Designing a minibinder against the ribonuclease VapC

The target was a VapC ribonuclease from Alphaproteobacteria, a member of a family best known as the toxins of bacterial toxin-antitoxin systems.

The target sequence: MILLDTDAVSNESKRVPDPNAAAWLASQVDGTLFLSVVTIDEIEYGIAKISKSGKEVAAQKLCAWRDGLVHRFSSRILPVTIEVSKRCGRLRAELGHGGYDILIAATAIEHGLVVATRNMKHFGPTGVSLVNPWT

The starting binder, 72 residues long: SRALFQEVYAELLRKLKELTKDEPDDVVSAVLDEFYTTARALKEAAGGGGDPREIVQGAYDAAREVYDRLTA

This is the structural model for those sequences.
Amino acid sequence: MILLDTDAVSNESKRVPDPNAAAWLASQVDGTLFLSVVTIDEIEYGIAKISKSGKEVAAQKLCAWRDGLVHRFSSRILPVTIEVSKRCGRLRAELGHGGYDILIAATAIEHGLVVATRNMKHFGPTGVSLVNPWT
Amino acid sequence: SRALFQEVYAELLRKLKELTKDEPDDVVSAVLDEFYTTARALKEAAGGGGDPREIVQGAYDAAREVYDRLTA
């Protein structure tokens, strides 16, 4: 069971996706992939920035993609629960910094998931199990 | 078998990207979405027992048909 970080799932939205990450994603079994609600936050932030830059057609295409993503994952989009939040707080204190990566790692640890990411150095110190689809 | 699937998928995806490089974004998206969706549907229908090359080639053929229809 795998939790996709934002970069891993967003690769499919790119005009020119990375072929290795795309092939890795296509090889996975449906129902074994999960997202964090934090990834939805990050996707919406990216869409809003593109809209603010005046690229409305591109923003609308990403909205359609985001809606399809939410539909496909449905209950496999994991919330930030009280237990996830408590673990995130402990990890941030241990590591001396914070960010959405720590929330994603805390979610994965609480659910026993492997994180799919290219950002190995950001996640490594959290002790979460990792896979890199780009390699 | 999964490694072979990934290798052939990435190879044929590169070919679709080259095929569509000068097309409008909606054509590119339709072709690449068809490739992904069909590859997963064929893989799932094969239940892990199918030939990865045939599965991914079948998805490429479906994506190529979408390309031919949209650019005719």

The site centred on the target's loop around R15, V16 and P17 and the helix that follows, from P19 to S27. The binder met it with its first two helices and the loop between them. All structures and outcomes here were computed, with predicted models standing in for an assay. Each step altered the incumbent, the best design so far, and was judged against it.

We begin with V28A, in the binder's second helix, where valine rested against target R15. Following this replacement, the binder was predicted to bind far less tightly, and no reliable pose emerged. Alanine probably offered too little surface to support the arginine's long side chain.

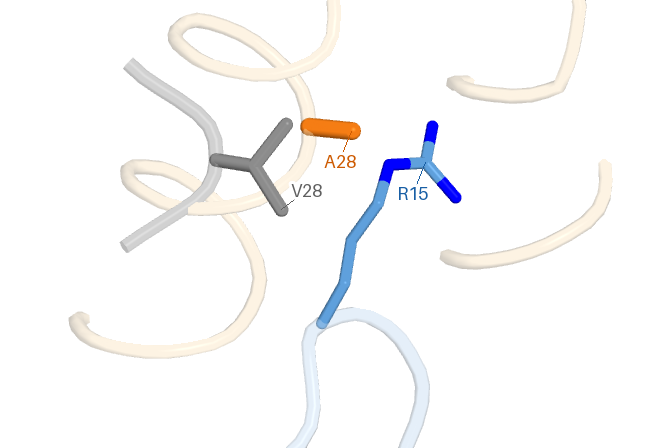
V28A beside target R15, with the old side chain gray, the new one orange and target residues blue. Each close-up shows one of several predicted models, with close polar atoms joined by dashes; the description keeps to bonds found in a majority of the models.

The next step was D26Q, in the same helix, at an aspartate that only grazed target K61. Predicted binding was severely impaired, with no dependable placement of the binder. So faint a contact hardly explains this, though the negative charge may have mattered.

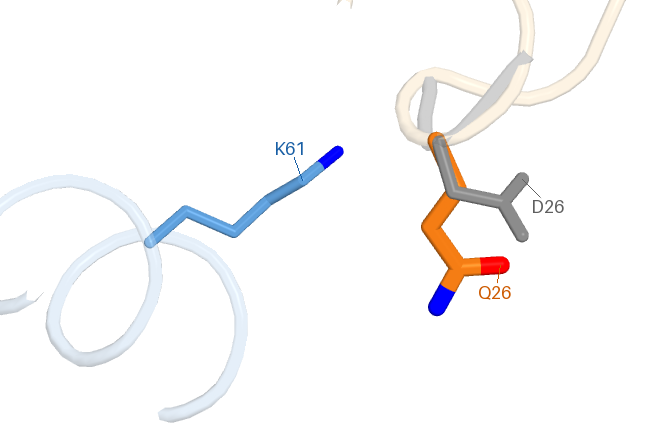
D26Q near target K61, overlaid on the earlier design's pose.

Then came Q6M and E7R in the first helix, with E23A in the loop. Q6 lay against target A23, W24 and S27, E7 had no lasting contact, and E23 hydrogen-bonded to target R15 through its backbone. With these installed, the design proved a superior binder in the prediction and became the incumbent. The contacts were unchanged. Methionine may suit that largely nonpolar patch better than glutamine, but no replacement was tested alone.

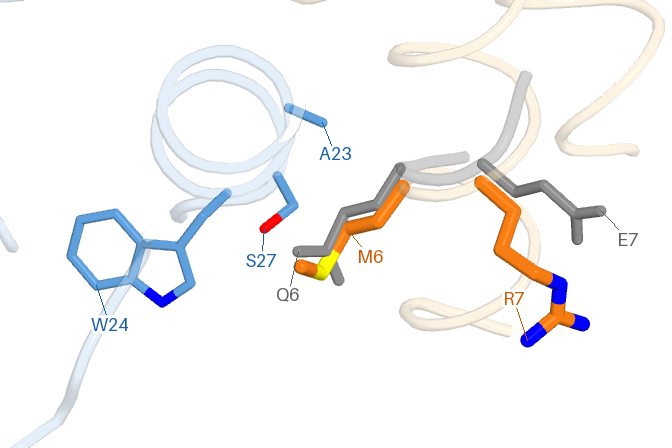
Q6M and E7R with target A23, W24 and S27.

A10V enlarged a first-helix alanine that sat against target P19. It yielded a much looser binder in the model, without a convincing pose. Valine branches right beside the backbone, which may have crowded the proline or strained the binder's helix.

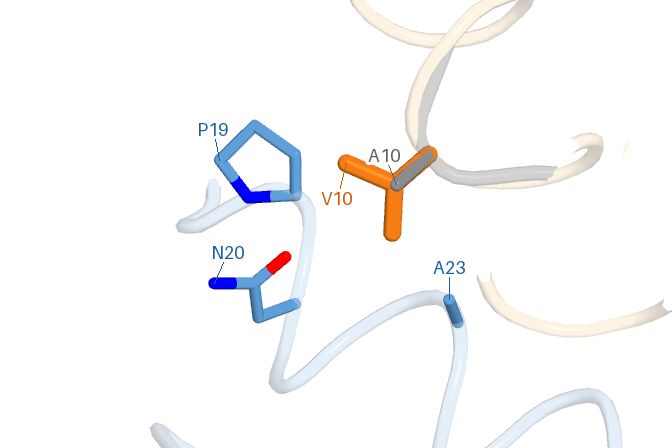
A10V with target P19, N20 and A23, overlaid on the earlier pose.

F5L and R40M came together. F5, in the first helix, covered target A26 and S27. R40, in the second, hydrogen-bonded to the backbone of target L25, A26 and Q28 and formed a salt bridge with target D30. The variant was expected to bind far less tightly and could not be placed with confidence. Methionine cannot reproduce that polar network, a plausible cause, although this step did not separate the two replacements.

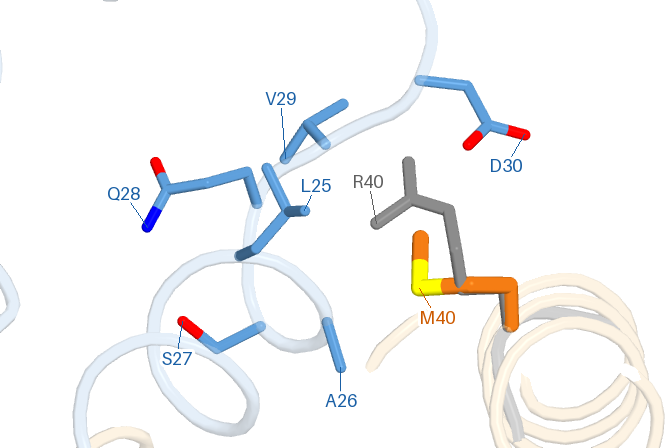
R40M with target L25 through D30, overlaid on the earlier pose.

L32I reshaped a second-helix leucine that leaned on target P17. Predicted binding was essentially preserved, and the incumbent stayed. Isoleucine reached the same proline, suggesting that either hydrophobic shape would serve.

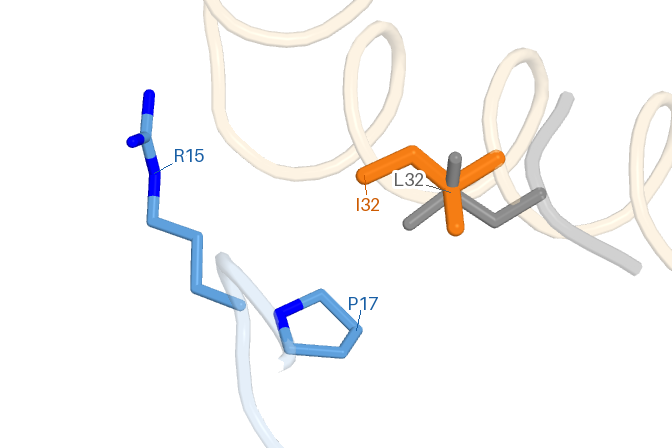
L32I with target R15 and P17.

L32I then returned alongside L13I and R40L. L32 touched target P17, L13 in the first helix touched target P19, and R40 held the target's backbone and D30. With all three installed, the model gave a greatly inferior binder with no settled pose. Since L32I alone was tolerated, suspicion fell on the new branching at 13, the lost charge and hydrogen bonds at 40, or both.

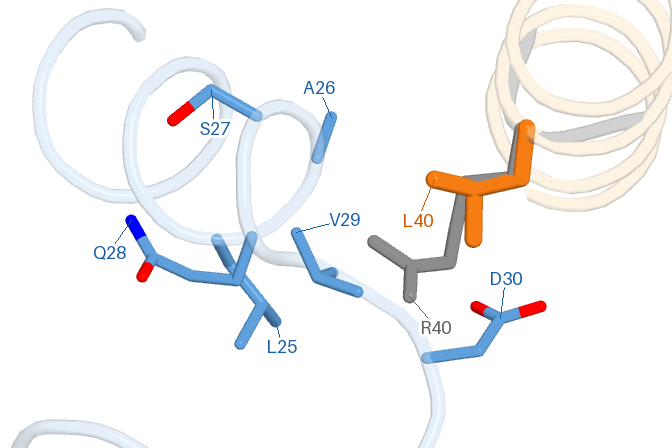
R40L with target L25 through D30, overlaid on the earlier pose.

R2K and K17L both lay in the first helix, where R2 touched target S27 and K17 touched target V16. The pair yielded a far tighter predicted binder, which became the incumbent. Each new side chain kept its partner. Leucine may be a better neighbour than lysine for the target's nonpolar V16 and P17, but the credit belongs to the pair.

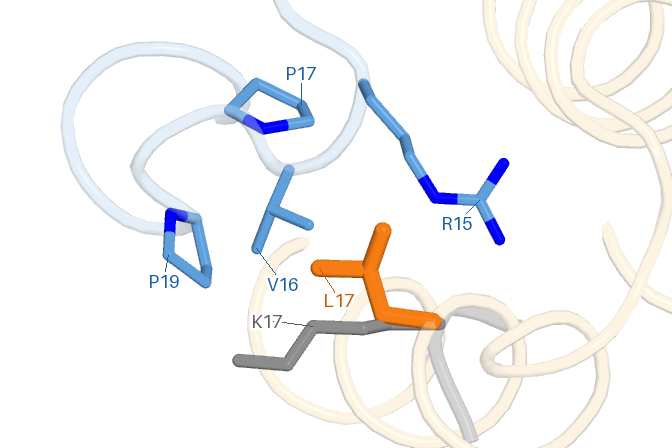
K17L with target R15, V16, P17 and P19.

P24E replaced a loop proline that barely brushed target R15. Afterwards the binder was predicted to bind about as tightly as the incumbent, which was retained. The glutamate was just as peripheral, so its charge apparently found little use.

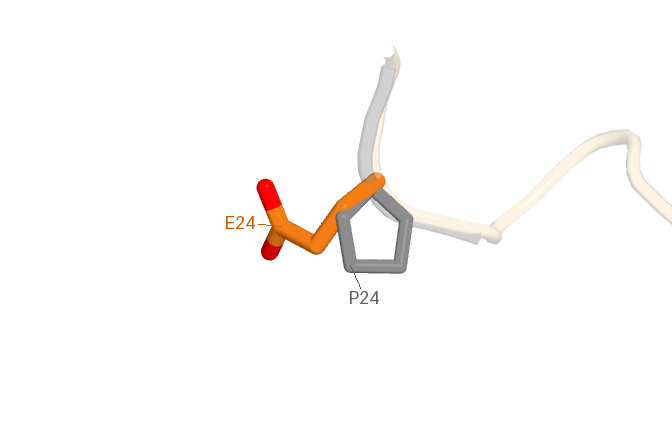
P24E, with no target residue near enough to be drawn.

A10Y, L32E and R40K altered the residues that met, respectively, target P19, target P17, and the target's backbone and D30. Computed binding was heavily impaired, and no trustworthy pose was found. Tyrosine added a rigid ring, glutamate put charge against a proline, and lysine offered fewer hydrogen-bond donors than arginine. Any of these could have been responsible.

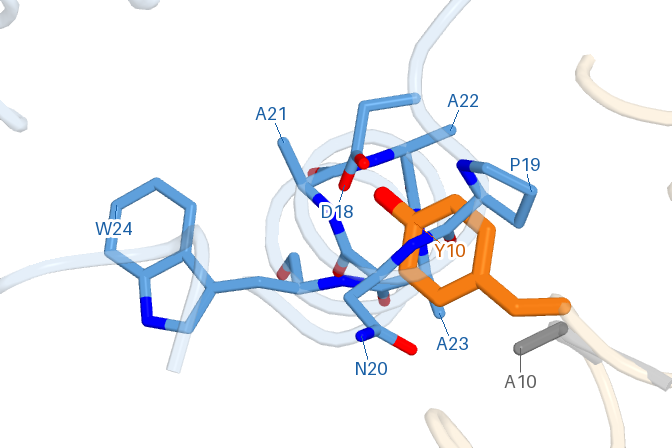
A10Y with target D18 through W24, overlaid on the earlier pose.

Y9H, L13V and T20D all fell in the first helix. Y9 spread over target A22, A23 and A26, L13 met target P19, and the backbone of T20 hydrogen-bonded to target R15. This combination was modelled as a markedly inferior binder, its position uncertain. Smaller side chains at 9 and 13 may have thinned the hydrophobic cover, though a contribution from T20D cannot be excluded.

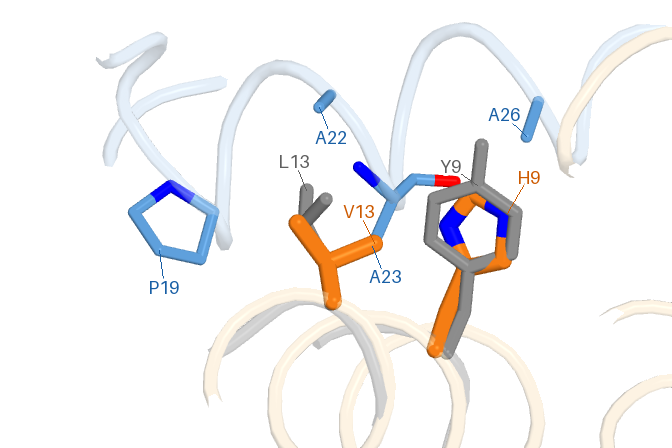
Y9H and L13V with target P19, A22, A23 and A26, overlaid on the earlier pose.

A23E restored the binder's original loop glutamate, replacing an alanine whose backbone hydrogen-bonded to target R15. It yielded a tighter predicted binder and was carried forward. That bond remained while other contacts shifted. Binder L17 moved from target V16 to P17, Y36 moved from target A26 to E12, R40 gained a salt bridge to target E12, and T20 lost its bond to target R15. A negative charge near that arginine may have helped. It also suggests that the earlier trio owed its gain to Q6M or E7R, although the background had since changed.

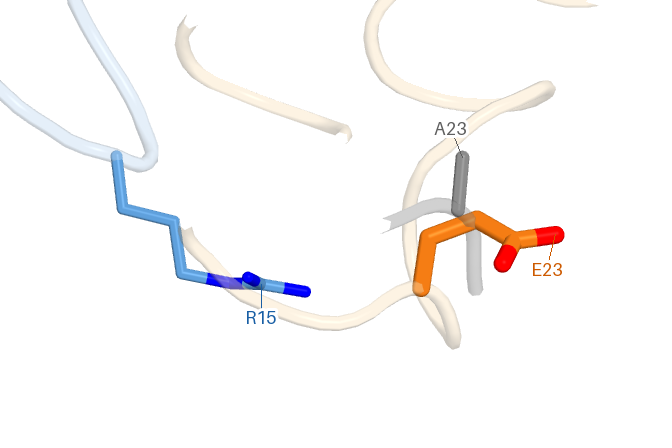
A23E on the binder, beside target R15.

F5N put a small polar residue in place of the ring covering target A26 and S27. Following this replacement, the binder was expected to bind less tightly. Asparagine made no persistent contact, and binder K43 traded its packing on target S27 for a hydrogen bond to the backbone of target A26. The lost nonpolar cover was the likely cost.

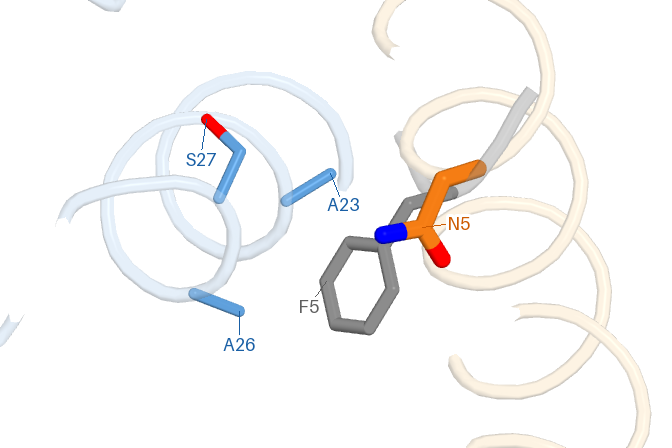
F5N with target A23, A26 and S27.

F5L, now alone, replaced that same ring over target A26 and S27. Predicted binding was roughly preserved, and the incumbent kept its phenylalanine. Leucine touched both residues, while binder K43 switched from packing on target S27 to bonding with the backbone of both. Hydrophobic bulk seemed sufficient, which points to R40M as the likelier problem in the earlier pair.

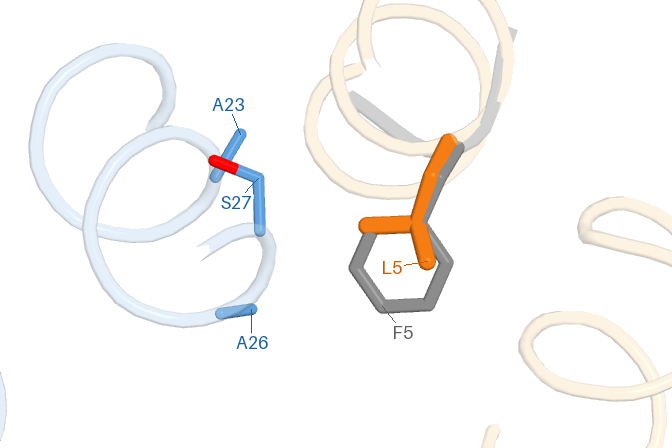
F5L with target A23, A26 and S27.

K43E reversed the charge of a second-helix lysine that lay on target S27 and hydrogen-bonded to the backbone of target Q28. With it installed, the design proved a far inferior binder in the prediction, lacking a credible pose. Backbone carbonyls at the end of a helix welcome a positive hydrogen-bond donor, and glutamate would probably be repelled there.

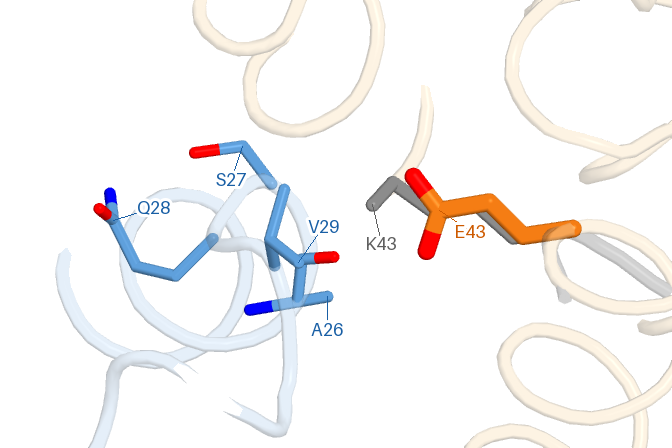
K43E with target A26 through V29, overlaid on the earlier pose.

K21R, at the end of the first helix, changed a lysine whose backbone hydrogen-bonded to target R15. It yielded a binder computed to be about equivalent to the incumbent, and was not kept. The bond survived, as one might expect when it does not involve the side chain.

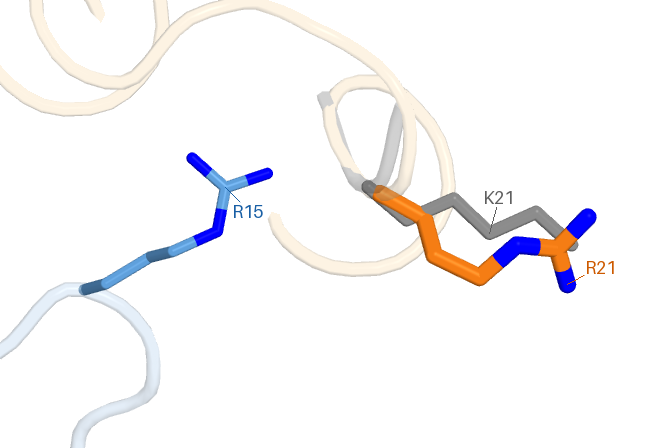
K21R beside target R15.

D26L revisited the aspartate at the fringe of target K61. The resulting binder was predicted to bind less tightly. Leucine found no stable partner. Binder L17 slipped back from target P17 to V16, while Y36 and R40 left target E12 for A26. Both replacements at 26 removed a negative charge, so a longer-range attraction may have been lost, but the contacts do not establish that.

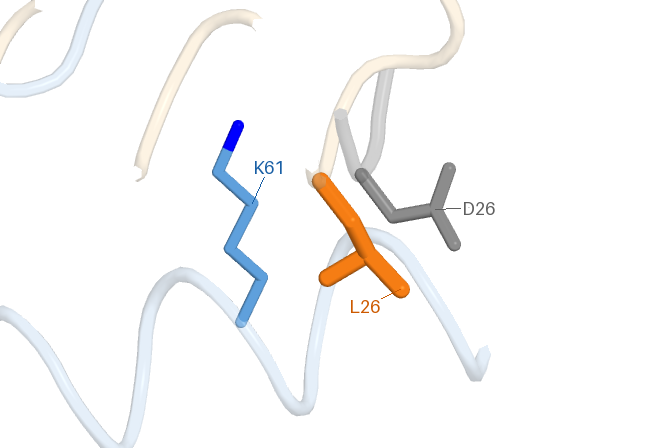
D26L near target K61.

F5Y and A10R changed the ring over target A26 and S27 and the alanine against target P19. Modelled binding was about preserved, and the incumbent stood. Tyrosine kept the ring's contacts, and arginine reached target P19, N20 and A23, while binder R14 lost its hydrogen bond to target N20. Position 10 could evidently hold a long, flexible side chain, at least alongside F5Y, so valine's difficulty was more likely shape than size.

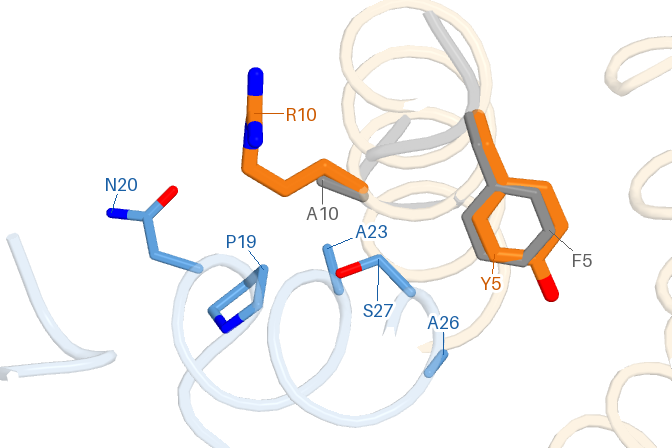
A10R and F5Y with target P19, N20, A23, A26 and S27.

The best design overall was therefore the one produced by A23E. It differed from the start by R2K, Q6M, E7R and K17L, and was predicted to bind far better, with a confidently modelled interface.

Its sequence: SKALFMRVYAELLRKLLELTKDEPDDVVSAVLDEFYTTARALKEAAGGGGDPREIVQGAYDAAREVYDRLTA

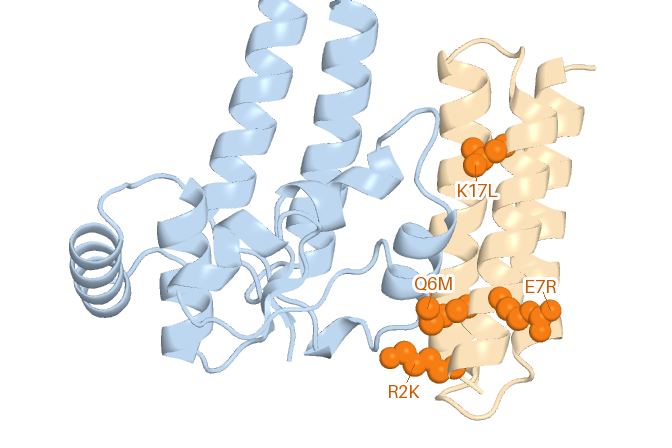
The final complex, with the target pale blue, the binder pale orange and side chains that differ from the start as orange spheres.

So what does this target want? The predictions favor a largely hydrophobic first-helix face along target P17 to S27. That means phenylalanine or leucine at binder position 5, with tyrosine also plausible, and alanine at 10. The best design also had methionine at 6, tyrosine at 9 and leucine at 13 and 17, though these were never tested singly. On the second helix, the predictions favor valine at 28 against target R15, and leucine or isoleucine at 32 against target P17.

Around that core, they favor glutamate at binder position 23 and aspartate at 26, with the salt bridge from binder D25 to target R15 present from start to finish. At the other end, they favor lysine at 43 by the target's backbone, and probably arginine at 40, which ended up paired with target E12 despite lying against the like-charged target R72. Every variant without that arginine fared much worse, though each carried other replacements. Binder positions 21 and 24 tolerated the changes tried. The things to avoid, on these predictions, are a small polar residue at 5, valine at 10, loss of the aspartate at 26, shrinking 28 and a negative charge at 43.